Q: The target is acylphosphatase: MTDVARPDVQACEQVRLTAWVRGRVQGVGFRWWVRARALELGLTGVARNLPDSRVEVVAEGPRERCAELLELLSGVPRHGRPGFVAGVTAEWSTARGGYSGFTQA
The starting antibody Fv, numbered sequentially along each chain, is: VH: QVQLVQSGAEVKKPGSSVKVSCKASGGTLSDLSVHWVRQAPGQGLEWIGRIFTVDGMTLYNQKFKGRATITADKSTSTAYMELSSLRSEDTAVYYCARYLFSSLFSAEYWGQGTLVTVSS VL: QIQLTQSPSSLSASVGDRVTITCSASSSVFRIKWYQQKPGKAPKAWIYYTDSLASGVPSRFSGSGSGTDYTLTISSLQPEDFATYYCQQRLNSPPTFGGGTKVEIK

The predicted pose of the binder on its target:
């Protein structure tokens, strides 16, 4: 096994995006909307309300698809995005697995 | 206002290499991806590859794998594309495009293009 | 790789005509981006996400489609719309472009 040559053919396939969304995003259907967008993109993970009124979005899948979800969260509202997004912070890491589908919490 | 300025036109001999630069000014560095696209004279657009600046992860069109190398230097806001073993079929305008993900809106910026002519 | 086939490859039309350009994928894609390119210029993003117009794009442009079949429509062609239009998909790596459709003045 070579460290460089073999893994990179498939290495960009699976990543984890963790995004923290601020604004009026709880109690407005935002997590349901996130789940719908993530399922359309073939992503697994979860959208969950945090005690500080943020929503945490954890999505796993191909990098380009996770990047598209981040754009949908942080950009101009599209596809009927409910509430109001004041800002998004994001972190990228290696996919860990363990999700079945995309859920709300 | 983001501008992407590419290095100037180049004339190369078959078998040599070219390295095209793409410098961003006035831009943010968060969650940028830099794509390279070429267009041969009178032809359509052809995707070469891209790099995610957050972690340097690259992806290449298999047609160019082994010949194309894409890098980025965040300290100078400059991306590079190097193409080796040049042939006449590589004569094209080479574009960089940068995509900004973590702003309040998506923005896509294109460089002015760099003509690379490969001839003996 | 996803092949994107645009039809027609070129067309001639008069100002005021309704113009429809198609982009057909070799397998299902989630969405298409459209670019407009004028001679000697870099492409400009024109329609995002199949049907969302980029900033400054006139409302006479629209996009639609799903699965493998996508369209760009100009409801009443204007002189500034004569250009080459390309479709692109990015979500099924690697990204690929259609071959382009050149819209010419009749």
């Amino acid at each position: 096994m070579t460290d460089v040559a073999r893994p990179d053919v498939q290495a960009c396939e699976q990543v984890r995006l963790t995004a923290w969304v601020r604004g009026r995003v709880q109690g407005v259907g935002f997590r349901w909307w996130v789940r719908a967008r993530a399922l359309e993109l073939g992503l697994t993970g979860v959208a969950r309300n945090l005690p500080d009124s943020r929503v945490e979005v954890v999505a796993e899948g191909p990098r380009e698809r996770c990047a598209e979800l981040l754009e949908l969260l942080s950009g101009v509202p599209r596809h009927g995005r409910p509430g109001f997004v004041a800002g998004v912070t994001a972190e990228w890491s290696t996919a860990r697995g363990g999700y079945s589908g995309f859920t709300q919490a | 206002q983001v501008q992407l300025v590419q290095s100037g036109a180049e004339v190369k001999k078959p078998g040599s290499s070219v390295k095209v630069s793409c410098k961003a000014s006035g831009g943010t560095l968060s969650d940028l991806s830099v794509h390279w696209v070429r267009q041969a004279p009178g032809q359509g657009l052809e995707w070469i590859g891209r790099i995610f600046t957050v972690d340097g992860m690259t992806l290449y069109n298999q047609k160019f794998k082994g010949r194309a190398t894409i890098t980025a230097d965040k300290s100078t806001s400059t991306a590079y594309m190097e193409l080796s073993s040049l042939r006449s079929e590589d004569t094209a305008v080479y574009y960089c495009a940068r995509y900004l993900f973590s702003s309040l809106f998506s923005a896509e910026y294109w460089g002015q293009g760099t003509l690379v002519t490969v001839s003996s | 790789q996803i092949q994107l086939t645009q039809s027609p490859s070129s067309l001639s039309a008069s100002v005021g005509d309704r113009v429809t350009i198609t982009c057909s994928a070799s397998s299902s894609v989630f969405r298409i981006k459209w670019y407009q390119q004028k001679p000697g210029k870099a492409p400009k993003a024109w329609i995002y996400y199949t049907d969302s117009l980029a900033s400054g794009v006139p409302s006479r442009f629209s996009g639609s489609g799903s699965g493998t079949d996508y369209t760009l429509t100009i409801s009443s062609l204007q002189p500034e719309d004569f250009a080459t239009y390309y479709c692109q998909q990015r979500l099924n790596s690697p990204p690929t472009f259609g071959g382009g459709t050149k819209v010419e003045i009749k």

A: Every structure and every change in binding here is a computed prediction, not a measurement.

Q: Does the heavy Tyr99→Lys design bind the target less well than its parent, the starting antibody?

A: No, it is predicted to bind about as well. Tyr99, in CDR-H3, only grazes target Glu71, whereas lysine forms a salt bridge with it. The attraction may be offset by the cost of drawing the charged groups out of water. The parent stays as it is.

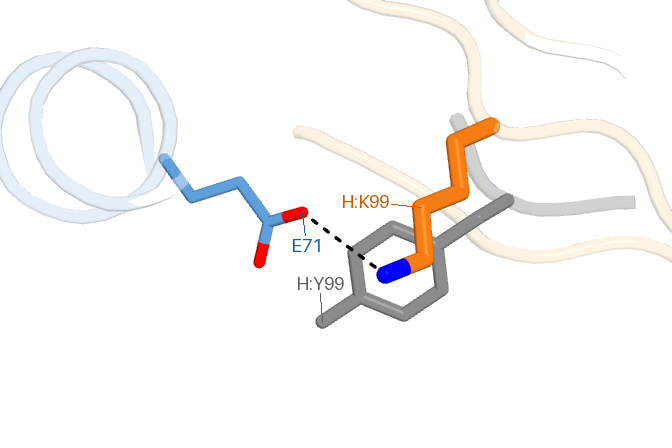
Heavy Tyr99→Lys beside target Glu71, with the old side chain in gray, the new one in orange and the target in blue. In every panel, a dashed line is a polar contact in that particular model; the text follows the consensus of the predictions, so the two can differ.

Q: If heavy Asp55→Ser goes in, is the complex more or less stable?

A: Far less stable, by prediction. Asp55, in CDR-H2, forms a salt bridge with target Arg63, and with serine there the antibody cannot be placed reliably on the target. Serine is shorter and uncharged, so it probably cannot hold the arginine as a carboxylate does. Asp55 stays.

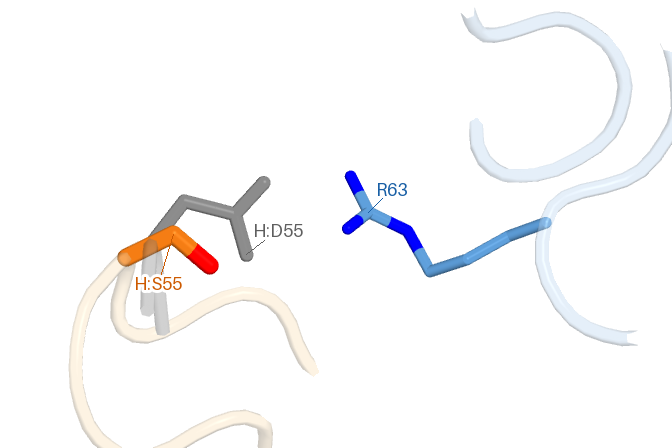
Heavy Asp55→Ser, overlaid on the parent's pose, with target Arg63.

Q: Is heavy Asp55→Val + heavy Phe105→Met neutral as far as binding goes?

A: No, it is predicted to be highly detrimental. Valine has no charge to pair with target Arg63, while methionine replaces a CDR-H3 ring that only brushes target Ser74, Gly75 and Val76. No dependable binding mode emerges. The missing salt bridge is the likelier cause, given the serine result, but this design cannot separate the substitutions. Neither is kept.

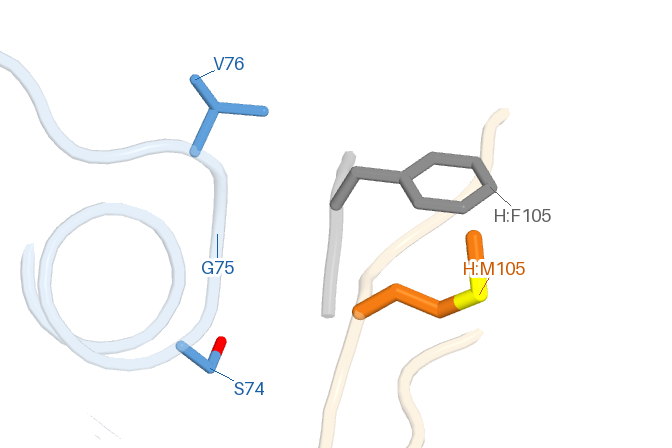
Heavy Phe105→Met with target Ser74, Gly75 and Val76.

Q: Is heavy Asp55→Gln + light Tyr49→Asp an upgrade or a downgrade?

A: A downgrade in predicted binding. Heavy Gln55 trades the salt bridge to target Arg63 for a hydrogen bond, and it also rests against target Trp92 and hydrogen-bonds to its backbone.

In CDR-L2, Tyr49 lies against target Glu68 and Arg78 and hydrogen-bonds to Glu71. Aspartate there makes a salt bridge with Arg78 and a hydrogen bond with target His79, but gives up the Glu71 bond and brings a negative charge close to Glu68. Hydrogen bonds from light Ser52 to target Arg78 and from light Asn92 to target Arg65 also disappear. The new contacts apparently fail to cover these costs, though the blame cannot be divided between the substitutions. Both are dropped.

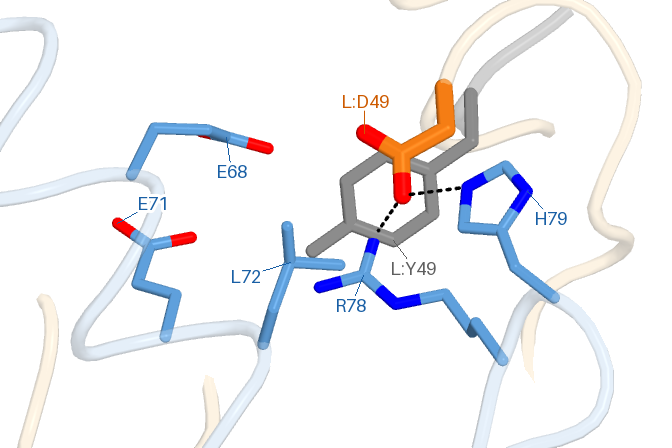
Light Tyr49→Asp among target Glu68, Glu71, Leu72, Arg78 and His79.

Q: Does light Ser52→Met bind less well than the parent?

A: No, its modelled binding is about the same. This CDR-L2 serine touches target Arg78 and hydrogen-bonds to it. Methionine keeps the contact without the bond, which suggests that the bond is worth little or that the longer side chain makes up for it. The parent keeps serine.

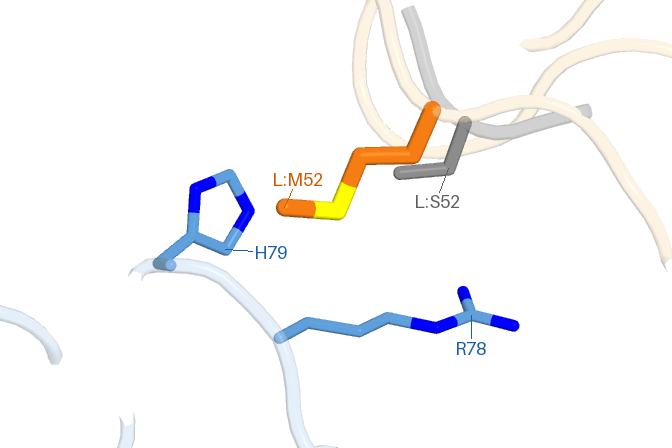
Light Ser52→Met with target Arg78 and His79.

Q: Would light Arg31→Tyr + light Ser52→Asn make the complex more or less stable?

A: Much less stable, as computed. In the parent, Arg31 of CDR-L1 forms a salt bridge with target Glu68, and light Ser52 bonds to target Arg78. The new design's placement is too uncertain for its contacts to be read. Since light position 52 tolerates methionine, losing the positive charge opposite Glu68 is the more plausible explanation, although neither substitution appears alone. The parent is unchanged.

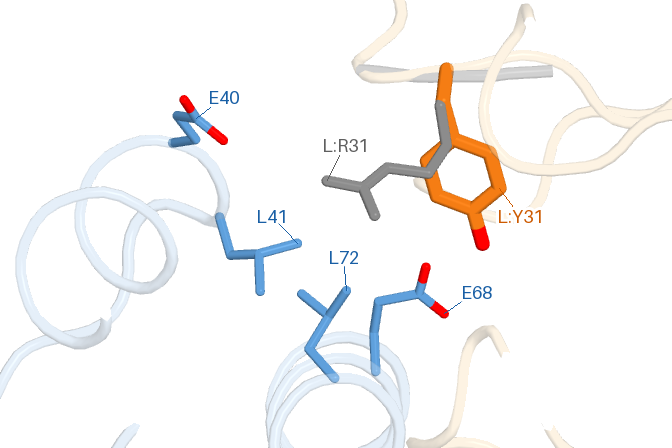
Light Arg31→Tyr, overlaid on the parent's pose, with target Glu40, Leu41, Glu68 and Leu72.

Q: Is heavy Phe52→Met a neutral change?

A: No, it is expected to harm binding severely. The CDR-H2 phenylalanine sits against target Arg63 and Ala67, and the methionine design finds no convincing position on the target. Both side chains are hydrophobic, so shape may be what matters: a rigid, flat ring offers a broad face to an arginine, which a flexible chain does not. Phe52 stays.

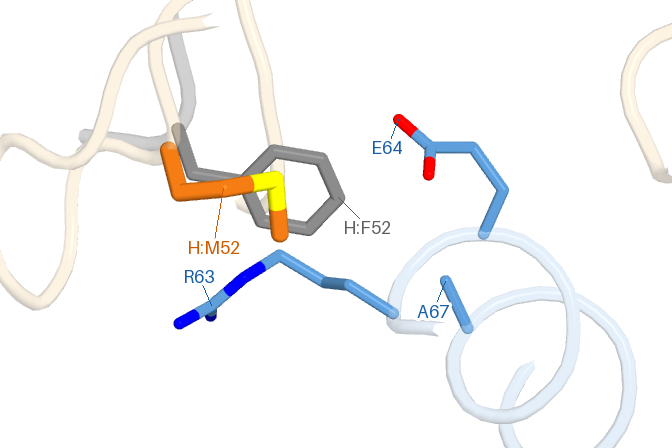
Heavy Phe52→Met with target Arg63, Glu64 and Ala67.

Q: For binding, is heavy Arg50→Asp an upgrade or a downgrade?

A: A predicted downgrade. Arg50, in CDR-H2, pairs with target Glu64 but sits near the like charge of target Arg63. Aspartate reverses this, pairing with Arg63 and sitting near Glu64.

The antibody also shifts. Heavy Asp55 loses its own bridge to Arg63 and ends up near the negative charge of target Glu13, light Phe30 leaves target Glu40, and light Ser93 loses its hydrogen bond to Glu64. Heavy Phe52 picks up target Glu13 and Val15, apparently too little in return. The charge reversal seems to relocate the repulsion while disturbing a useful pairing, and Arg50 is retained.

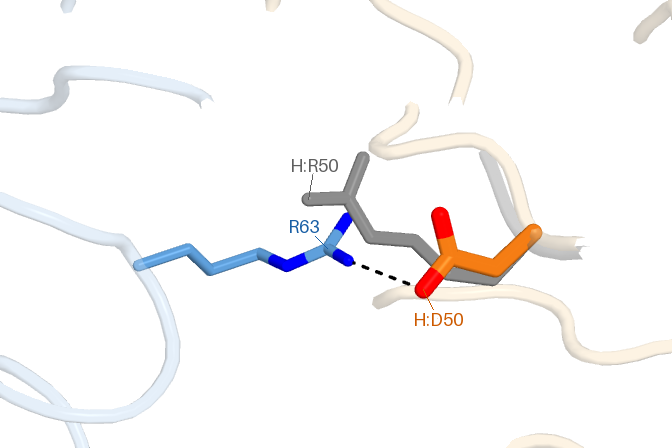
Heavy Arg50→Asp with target Arg63, the parent overlaid on the new pose.

Q: Does light Phe30→Ala bind less well than the parent?

A: No, it is predicted to bind better. Phe30, in CDR-L1, presses on target Glu40 and Arg65, while alanine only skims Glu40. Elsewhere, heavy Phe101 gains contact with target Ser74. The contacts do not fully explain the gain, but a bulky ring may fit poorly between those charged residues, and removing it may let other loops settle. This design becomes the parent.

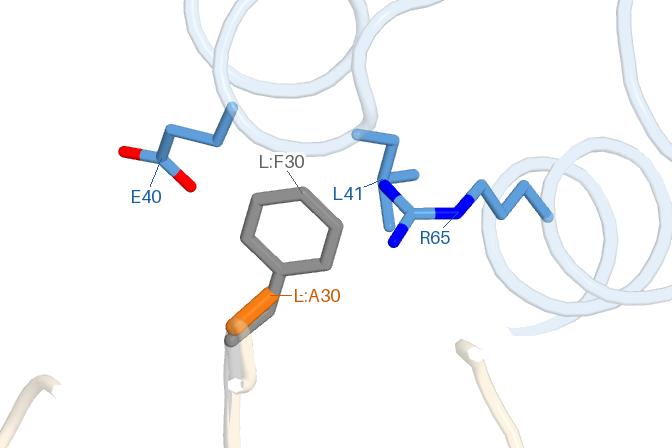
Light Phe30→Ala with target Glu40, Leu41 and Arg65.

Q: With light Leu91→Tyr added, is the complex more or less stable?

A: Far less stable in the prediction. Leu91, in CDR-L3, nestles against target Leu41, Arg65 and Glu68, and its backbone hydrogen-bonds to Arg65. Tyrosine keeps the Leu41 and Arg65 contacts and adds a hydrogen bond to the backbone of target Glu40, but no longer lies against Glu68.

The binding position moves, too. Light Arg31 loses a salt bridge that it makes with Glu40 in the parent, light Tyr49 comes off Glu68, and light Ser52 comes off target Arg78. The larger side chain probably wedges its neighbours out of place. Leu91 stays.

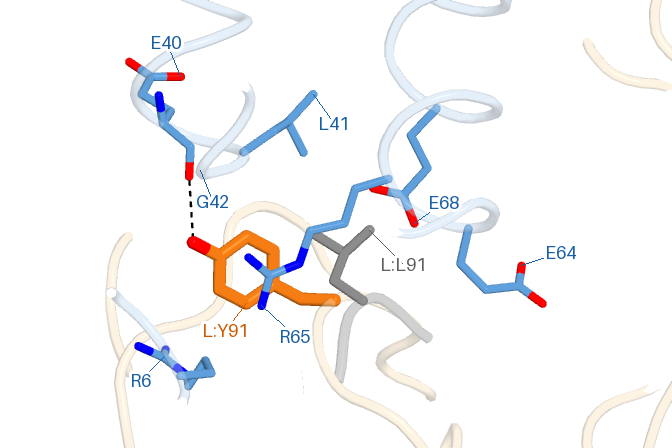
Light Leu91→Tyr among target residues including Glu40, Leu41, Glu64, Arg65 and Glu68.

Q: Is light Asn92→His neutral for binding?

A: No, the computed effect is strongly detrimental. Asn92, also in CDR-L3, hydrogen-bonds to target Arg65, and with histidine there is no trustworthy model of the complex. The bulkier ring may be unable to accept that bond where the small amide does. The substitution is dropped.

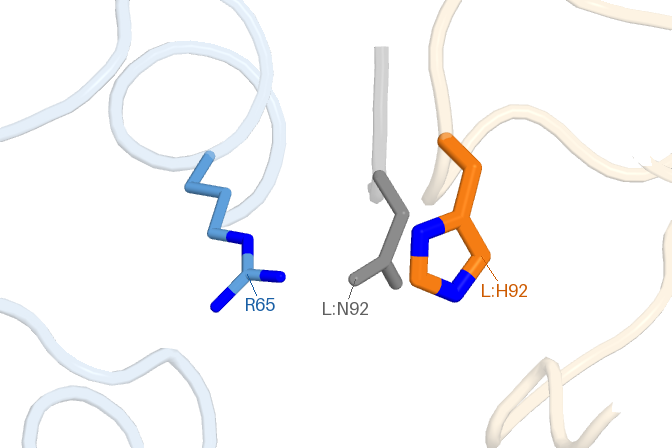
Light Asn92→His with target Arg65.

Q: Is heavy Phe105→Leu an upgrade or a downgrade?

A: Neither; it is a sideways move in predicted binding. Both side chains make only glancing contact with target Ser74, so the ring seems to contribute little. Light Arg31 comes near the like charge of target Arg37, and light Tyr48 loses contact with target Arg78, without an evident net effect. The parent keeps Phe105.

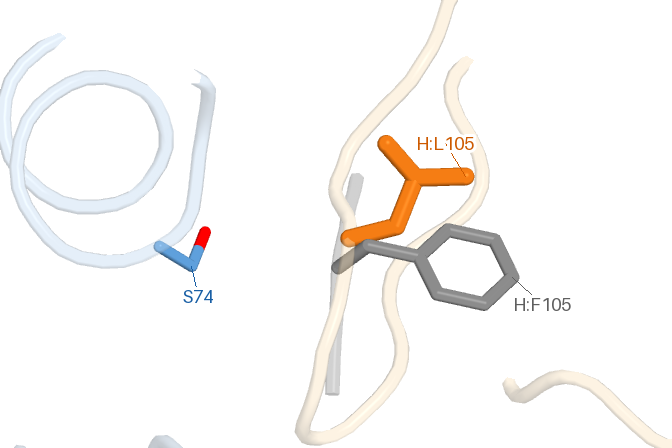
Heavy Phe105→Leu with target Ser74.

Q: Does light Ser52→Gln bind less well than the parent?

A: No, it is expected to bind about equally well. Serine in this parent simply rests against target Arg78. Glutamine does the same and reaches target His79, while heavy Leu32 gains contact with target Trp92. As with methionine, extra length brings no clear benefit, which suggests a permissive position. Serine stays.

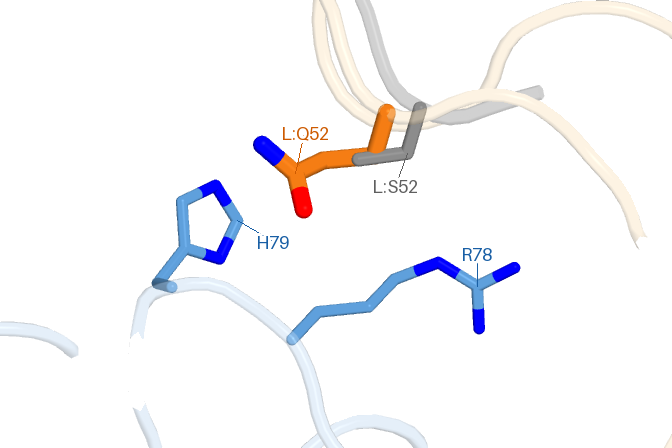
Light Ser52→Gln with target Arg78 and His79.

Q: If heavy Ser33→Phe goes in, is the complex more or less stable?

A: More stable, as modelled. Ser33, in CDR-H1, has no consistent contact with the target, whereas phenylalanine lies across target Arg63, Glu64 and Ala67 on one face of a helix. The ring probably fills vacant space over the small alanine and the aliphatic stems of the charged residues.

The antibody shifts, so that heavy Leu32 meets target Trp92 and heavy Arg50 is no longer close to Arg63, which may ease repulsion. Heavy Phe52 gives up Ala67, and light Tyr48 leaves target Arg78. This design is the new parent.

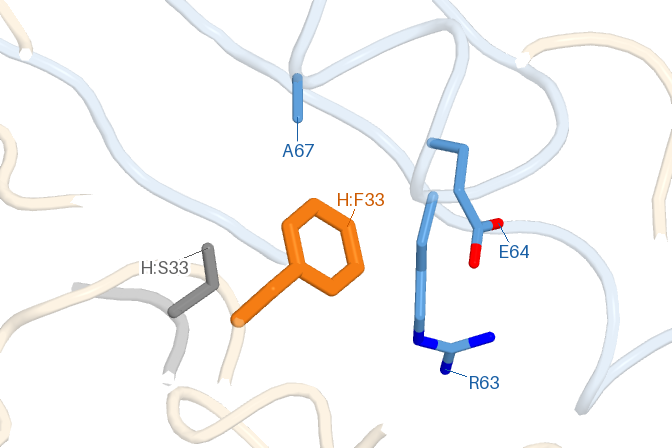
Heavy Ser33→Phe with target Arg63, Glu64 and Ala67.

Q: Is heavy Phe101→Tyr + light Ala30→Leu a neutral change?

A: No, it is predicted to be beneficial. In CDR-H3, Tyr101 leans on target Leu70 just as phenylalanine does. Light Ala30 has no lasting contact in this parent, while leucine lightly touches target Glu40, Leu41 and Arg65. Light Leu91 also gains contact with target Glu64. Leucine may cover a little surface without the bulk of a ring, but these modest changes do not clearly explain the gain, and neither substitution can be credited alone. Both are carried forward.

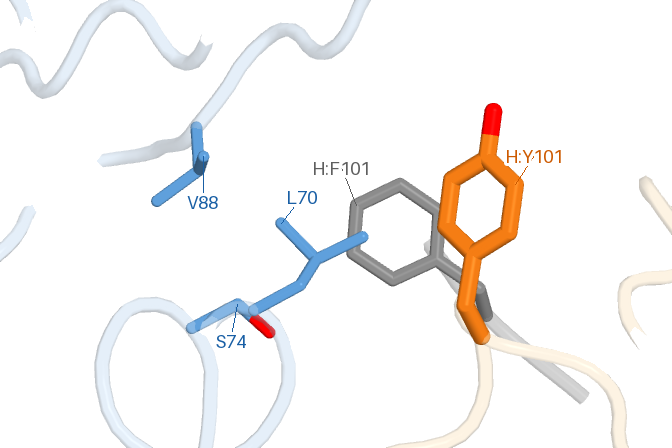
Heavy Phe101→Tyr with target Leu70, Ser74 and Val88.

Q: Which design is best overall?

A: The one that differs from the start by heavy Ser33→Phe + heavy Phe101→Tyr + light Phe30→Leu. It is predicted to bind far better than the start, and its interface is modelled with confidence.

Its sequence is: VH: QVQLVQSGAEVKKPGSSVKVSCKASGGTLSDLFVHWVRQAPGQGLEWIGRIFTVDGMTLYNQKFKGRATITADKSTSTAYMELSSLRSEDTAVYYCARYLYSSLFSAEYWGQGTLVTVSS VL: QIQLTQSPSSLSASVGDRVTITCSASSSVLRIKWYQQKPGKAPKAWIYYTDSLASGVPSRFSGSGSGTDYTLTISSLQPEDFATYYCQQRLNSPPTFGGGTKVEIK

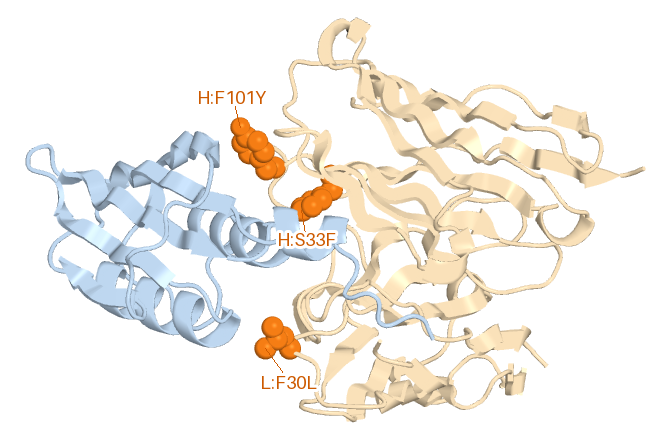
The whole final complex, with the target in pale blue, the antibody in pale orange and the side chains that differ from the start as orange spheres.

Q: What does this target want from a binder?

A: The predictions favor matched charges along the target helix that carries Arg63, Glu64 and Glu68. Heavy Asp55 pairs with Arg63, heavy Arg50 with Glu64, and light Arg31 with Glu68 and the nearby target Glu40.

They also favor aromatic rings against that helix: heavy Phe33 over Arg63, Glu64 and Ala67, heavy Phe52 on Arg63, heavy Tyr101 on Leu70, and heavy Tyr99 and light Tyr49 hydrogen-bonded to Glu71. Heavy Leu32, Phe52 and Val54 give target Trp92 a hydrophobic surface.

Near target Arg65, moderate size is preferred. That means leucine over tyrosine at light 91, alanine or leucine over phenylalanine at light 30, and asparagine over histidine at light 92, although that asparagine's hydrogen bond is not among the final contacts. Light 52, heavy 99 and heavy 105 each tolerate the single substitutions tried there.

The predictions argue against removing or reversing the paired charges, replacing the heavy Phe52 ring with a flexible chain, and crowding CDR-L3. A new salt bridge or hydrogen bond does not by itself improve predicted binding, especially when neighbouring contacts are lost to make it.